# Substitutions in a nanobody against a tetratricopeptide repeat protein

The target is a tetratricopeptide repeat protein from Thermoprotei.

Target sequence: MEKNESLEEVKQLIDQGKTYYTEGKYSKAEIMYKQALEILKKKYGEHPDVVMVLKKLGLVYEDQGKHFDAENAYKQAQEILRKYSRSGSS

Starting nanobody, numbered sequentially along the chain: DVQLVESGGGVVQPGGSLRLSCVASGYDVSNYRNGWYRQAPGKEREKVAHIKSGGRANYADSAKGRFTISRDESKNTVYLQMNSLRPEDTAAYYCRALDLSGFKIYWGQGTLVTVSS

Predicted structure:
Amino acid sequence: MEKNESLEEVKQLIDQGKTYYTEGKYSKAEIMYKQALEILKKKYGEHPDVVMVLKKLGLVYEDQGKHFDAENAYKQAQEILRKYSRSGSS
Amino acid sequence: DVQLVESGGGVVQPGGSLRLSCVASGYDVSNYRNGWYRQAPGKEREKVAHIKSGGRANYADSAKGRFTISRDESKNTVYLQMNSLRPEDTAAYYCRALDLSGFKIYWGQGTLVTVSS
Repeated sequence: MEKNESLEEVKQLIDQGKTYYTEGKYSKAEIMYKQALEILKKKYGEHPDVVMVLKKLGLVYEDQGKHFDAENAYKQAQEILRKYSRSGSS
Repeated sequence: DVQLVESGGGVVQPGGSLRLSCVASGYDVSNYRNGWYRQAPGKEREKVAHIKSGGRANYADSAKGRFTISRDESKNTVYLQMNSLRPEDTAAYYCRALDLSGFKIYWGQGTLVTVSS
């Protein structure tokens, strides 16, 4: 099956994004995380890994001063998390 | 409940200084990402600075070298020290707390800063 190749590509993009983020190269980090997010959403939909990448992308947007883009990323992540926690009480 | 109360705004001359305070309740400031944002009339709200739970700070280009974000965990308070103020810094300043585990954002009501001669 070809899932391992797609997940390996996502892992590489996330690792590249982390490196760029650590170096303060926020525009490059954004590109890497967006590419990873696109692959995850296309192949897996609202998968938990989408939440992790949305978190990273939101943090990149904040460090770029892109307030609305960051909030949008967090809102998307919150909506996916809500599906995981919809019982909420026990 | 999370609540954020800003204070320290006012009217100041160009070149002056102000220290904004954001007293938090309902969480420990060391556990969330805390930040200061501002909105000038007719403009979008923009980040000024944030401080991560680990204590590292990040600044907008417009704030670098003039503003300092800090926190005092014993008072559960986040500060923005603003030096060398310019008319372009005139805005409502808002404290924000971000819970990264639940992706919840909390805003204060804002404090007005006016820089004019």

All structures and outcomes here are model predictions, and none comes from an experiment.

Round 1. Problem: What does L100H/F103P/I105L do to the nanobody's CDR3 loop? Solution: It is predicted to be harmful, so the starting sequence remains the working design. All three original side chains touch target Y74, and binder F103 also reaches target V51, K55, A77, Q78 and L81. The variant cannot be placed reliably. Losing hydrophobic bulk may be the cause, but no single substitution can be blamed.

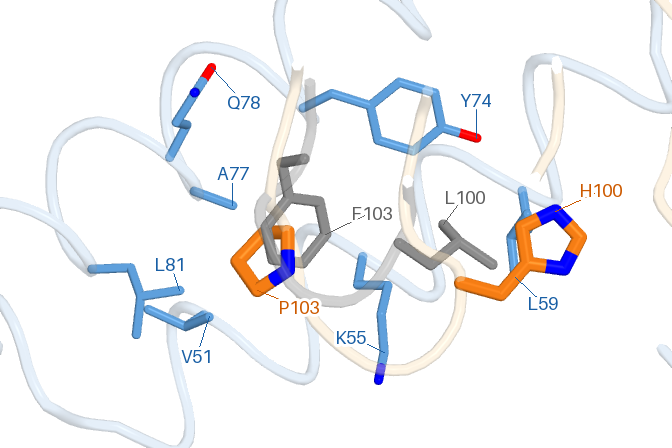
F103P/L100H near target K55, L59, Y74 and Q78, with old side chains gray, new ones orange and target residues blue. The close-ups each come from a single predicted structure, whose polar contacts are dashed; only those that persist from model to model count as bonds in the text.

Round 2. Problem: How does R33W/H50F/I105F fare? Solution: It is superior by the score and becomes the working design. In CDR1, W33 trades arginine's salt bridge with target E62 for packing against L59 and E62. In CDR2, F50 sits against target E62 and D63, which histidine only grazed. Binder F105 keeps target E71 and exchanges Y74 for K75, while binder K47 and K52 gain polar contacts with target D63. Broad rings may fill this surface better, though the credit belongs to the group.

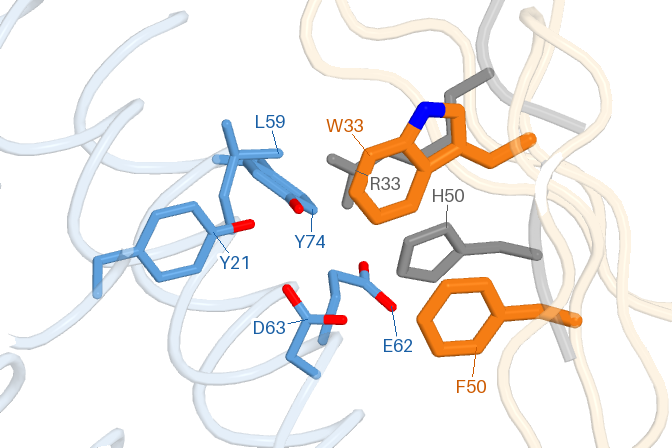
R33W/H50F beside target L59, E62 and D63.

Round 3. Problem: What follows from F103L/K104P in CDR3? Solution: The pair is predicted to be very harmful and is dropped. Binder F103 covers a wide patch around target Y74, whereas binder K104 only brushes target Q78. No dependable pose remains. Leucine offers less surface and proline restricts the backbone, so either could unsettle the loop.

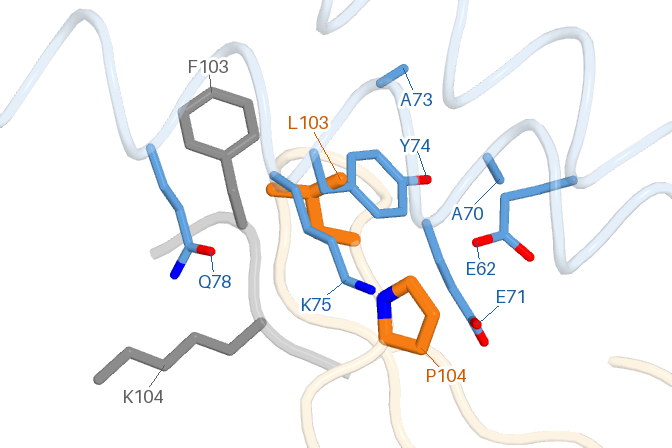
F103L/K104P laid onto the earlier design's pose, near target E71, Y74, K75 and Q78.

Round 4. Problem: What happens when F50H restores the original CDR2 residue? Solution: The reversal is predicted to be helpful and is kept. Binder H50 preserves the packing against target E62 and D63 and adds a hydrogen bond to D63. Framework K47 also gains one to the backbone of target E62. A polar ring appears to suit this acidic pair, suggesting that round 2 improved despite its H50F.

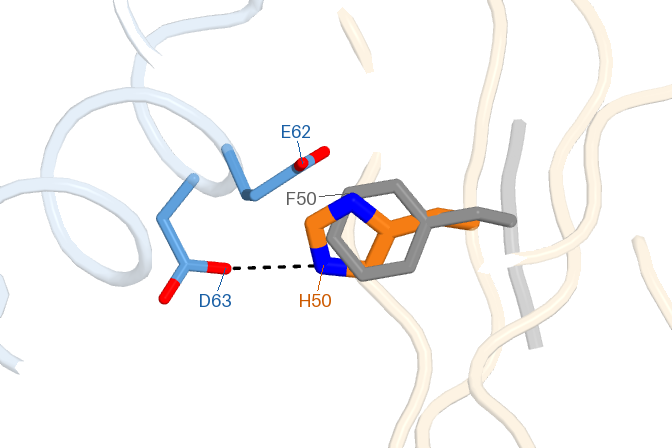
F50H next to target E62 and D63.

Round 5. Problem: And if W33R restores the original CDR1 residue? Solution: By the score, the result is far inferior, and W33 stays. With tryptophan gone from target L59 and E62, the model finds no convincing arrangement. Arginine forms a salt bridge in the starting design, but in this background the large ring seems to matter more than a complementary charge.

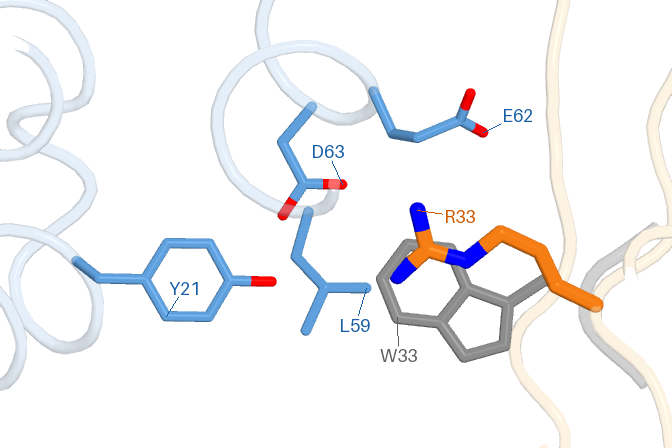
W33R near target Y21, L59, E62 and D63.

Round 6. Problem: What is the effect of N58F in CDR2? Solution: It is predicted to be harmful and is discarded. Binder N58 lightly touches target Y26 and D63. Phenylalanine finds no lasting contact, and binder H50 loses its packing against target E62. The extra bulk may disturb its neighbor while adding nothing of its own.

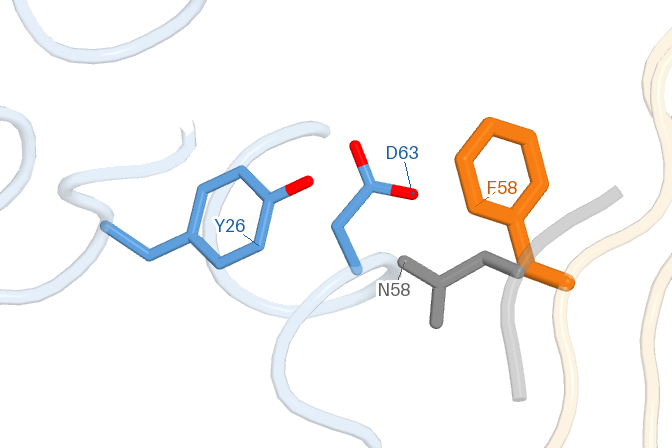
N58F with target Y26 and D63.

Round 7. Problem: Where does H50E/L100A/F105P lead? Solution: To a design far inferior by the score, which is set aside. The replaced residues supplied a hydrogen bond to target D63 and packing on target residues including L59, Y74, E71 and K75. The new geometry is uncertain. Glutamate could be repelled by target E62 and D63, while alanine and proline offer less packing surface.

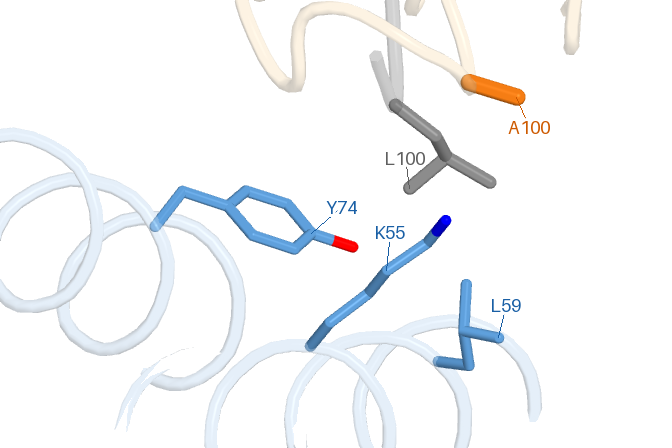
L100A laid onto the earlier design's pose, beside target K55, L59 and Y74.

Round 8. Problem: How does CDR3 respond to L98Y? Solution: This lone substitution is predicted to be very harmful, so L98 remains. Leucine rests against target E62 and Y74, and with tyrosine the complex has no trustworthy pose. The space probably cannot accommodate a longer, rigid ring with a hydroxyl at its tip.

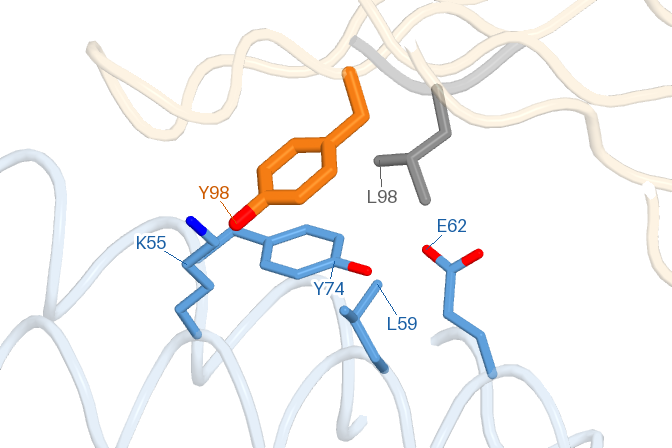
L98Y among target K55, L59, E62 and Y74.

Round 9. Problem: What about L98F/K104R/F105I? Solution: It is far inferior by the score and is not kept. Binder F98 touches target Y74 but no longer E62, binder I105 exchanges target K75 for Y74, and binder R104 skims target Q78 as lysine did. Nearby, binder L100 loses target Y74 and binder F103 loses target V51. Together with round 8, this suggests that a ring fits poorly at position 98.

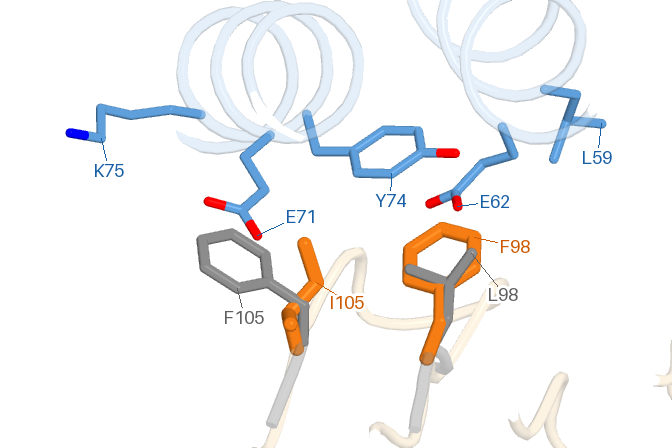
L98F/F105I near target E62, E71, Y74 and K75.

Round 10. Problem: What comes of S53E/G102L/K104R? Solution: The combination is predicted to be helpful and enters the working design. Its direct contacts do not explain why: CDR2 position 53 still has no steady partner, position 102 keeps its backbone hydrogen bond to target Q78, and position 104 still grazes that residue. CDR3 may settle differently, since binder F103 gains target L59 and loses V51, while binder L100 stops packing against target L59 and Y74.

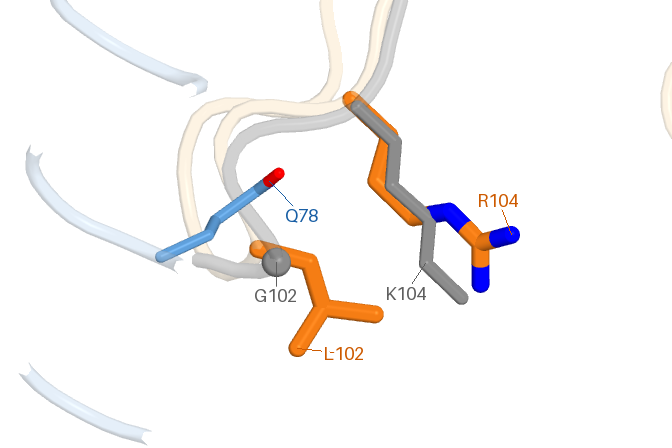
G102L/K104R beside target Q78.

Round 11. Problem: How does this working design take W33R/H50F? Solution: The pair is predicted to be very harmful and is rejected. It removes both the tryptophan lying on target L59 and E62 and the histidine that hydrogen bonds to target D63, leaving no reliable pose. This agrees with the separate comparisons in rounds 4 and 5.

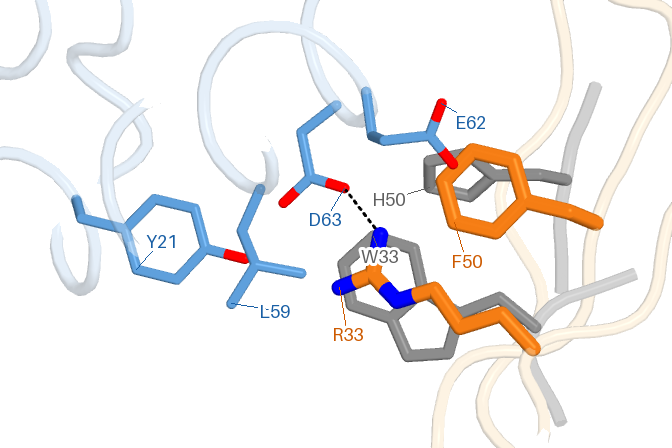
W33R/H50F near target Y21, L59, E62 and D63.

Round 12. Problem: What does H50F do alone? Solution: The variant is far inferior by the score, so H50 stays. Phenylalanine still lies against target E62 and D63 but cannot make the hydrogen bond, and binder K47 loses its bond to the target E62 backbone. A new bond from binder N58 to target D63 and renewed packing by binder L100 do not compensate. Histidine's polarity again seems to be the advantage.

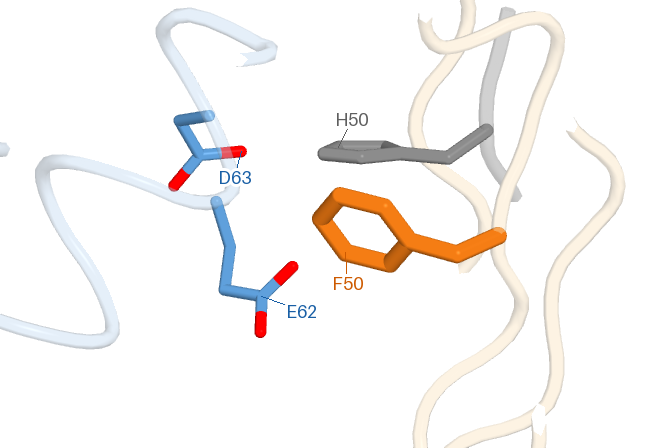
H50F beside target E62 and D63.

Round 13. Problem: How does L102T/F105V play out in CDR3? Solution: Superior by the score, it becomes the working design. Binder T102 gives up the backbone hydrogen bond to target Q78 and only brushes it. Binder V105 keeps target E71 and Y74 but loses K75. These losses do not explain the gain, though they suggest that position 105 needs no ring.

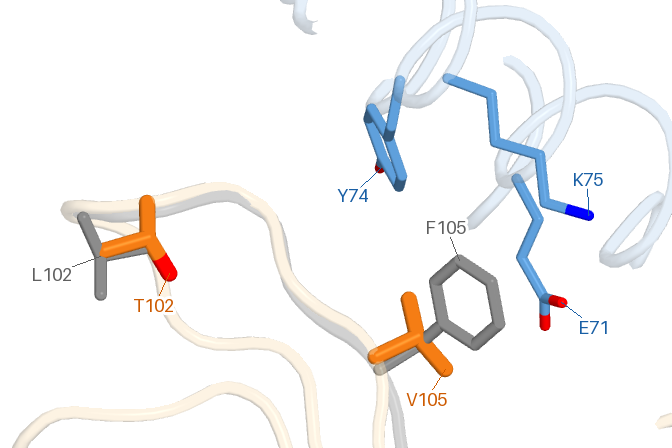
F105V/L102T with target E71, Y74 and K75.

Round 14. Problem: What results from N58Y/L98T/T102I? Solution: The set is predicted to be very harmful and is left behind. Binder T98 keeps target Y74 and replaces packing on E62 with a hydrogen bond. Binder Y58 and I102 hardly reach the target, and binder H50 loses its packing on target E62, as in round 6. Less hydrophobic surface at position 98 or a ring at 58 could be responsible.

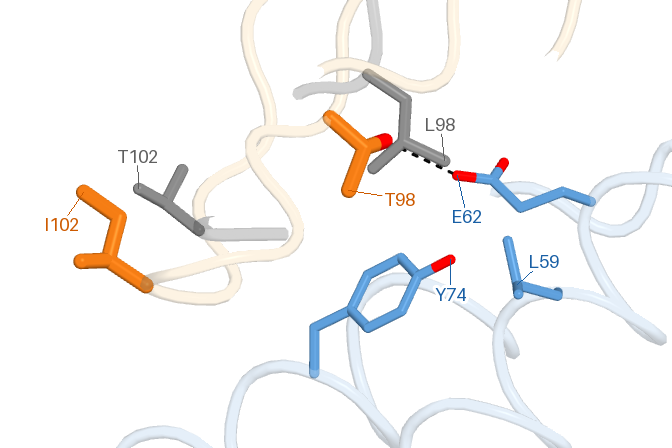
L98T/T102I with target L59, E62 and Y74.

Round 15. Problem: What difference does S30R/F103I make? Solution: It is inferior by the score and is not adopted. CDR1 position 30 has no stable target contact before or after. Binder I103 retains target K55, Y74 and the backbone hydrogen bond to Q78, but packs against Q78 instead of L59. Its shorter reach is a plausible cause.

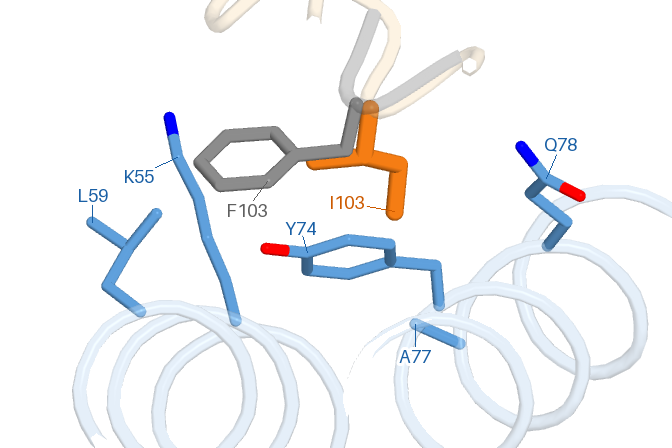
F103I among target K55, L59, Y74, A77 and Q78.

Round 16. Problem: How does F103P/V105L compare? Solution: The pair is predicted to be harmful, and the working design stands. Binder P103 exchanges target L59 for A77, while binder L105 keeps valine's partners. New hydrogen bonds appear elsewhere, but among the losses are binder R96's salt bridge with target E71 and binder L98's packing on target E62. The phenylalanine may help position the wider interface.

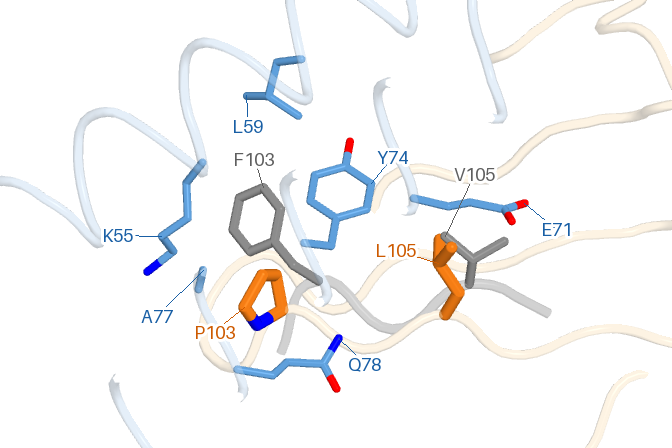
F103P/V105L near target L59, E71, Y74 and A77.

Round 17. Problem: What happens with R96E/L98I/L100F in CDR3? Solution: The score marks it as far inferior, and it is dropped. Binder R96 forms salt bridges with target E62 and E71, binder L98 meets target E62 and Y74, and binder L100 grazes target L59. The variant has no credible placement. A negative charge between two glutamates is the likeliest problem, although it is not tested alone.

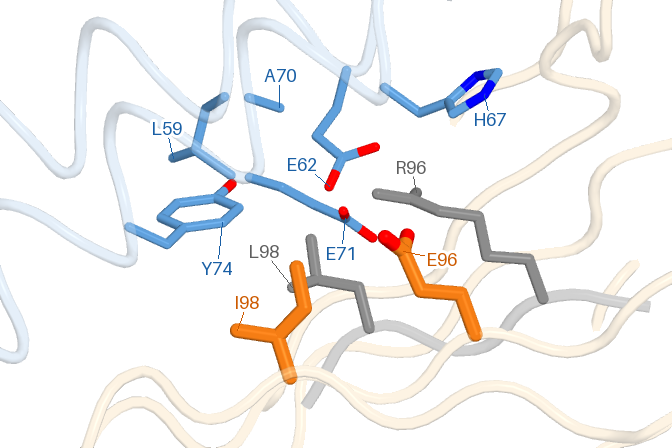
R96E/L98I near target E62, H67, E71 and Y74.

Round 18. Problem: What does L98K/F103D/R104T bring? Solution: It is predicted to be very harmful and is not carried forward. Two hydrophobic side chains touching target Y74 become charged, and an arginine that skims target Q78 is replaced. The model cannot settle on a pose, plausibly because burying those charges would cost them their contact with water.

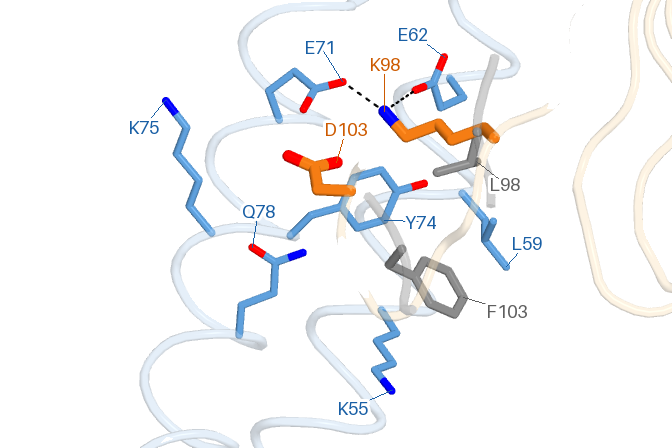
F103D/L98K among target K55, L59, E62 and Y74.

The best design overall comes from round 13. It carries R33W/S53E/G102T/K104R/I105V, is far superior to the start by the score, and has a confidently predicted interface.

Final sequence: DVQLVESGGGVVQPGGSLRLSCVASGYDVSNYWNGWYRQAPGKEREKVAHIKEGGRANYADSAKGRFTISRDESKNTVYLQMNSLRPEDTAAYYCRALDLSTFRVYWGQGTLVTVSS

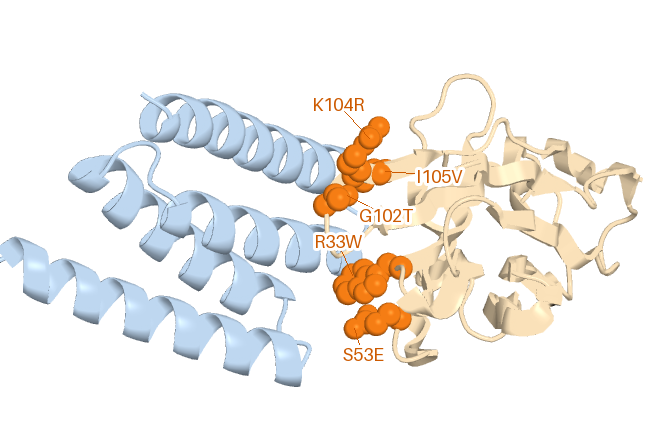
The whole final complex, with the target pale blue, the binder pale orange and side chains that differ from the start as orange spheres.

Against the target's acidic residues, the predictions favor positive charges and hydrogen bond donors. Binder R96 bridges target E62 and E71, binder K52 pairs with target D63, and binder K47 bonds to the backbone of target E62 and D63. At binder position 50, histidine bonds to target D63 and is preferred to phenylalanine in two backgrounds.

Around target L59 and Y74, they favor well-fitted hydrophobic side chains on the binder: tryptophan at 33, leucine at 98 and phenylalanine at 103, with a compact valine sufficient at 105. Single substitutions support the first two, while the others rest on combined changes. Framework Y37, R45 and W107 pack against target H67, although they are never varied.

The predictions argue against arginine in place of binder W33 and against rings at 58 or 98. With less certainty, they also disfavor acids at 50 or 96, polar or charged residues at 98, and smaller or charged replacements for F103.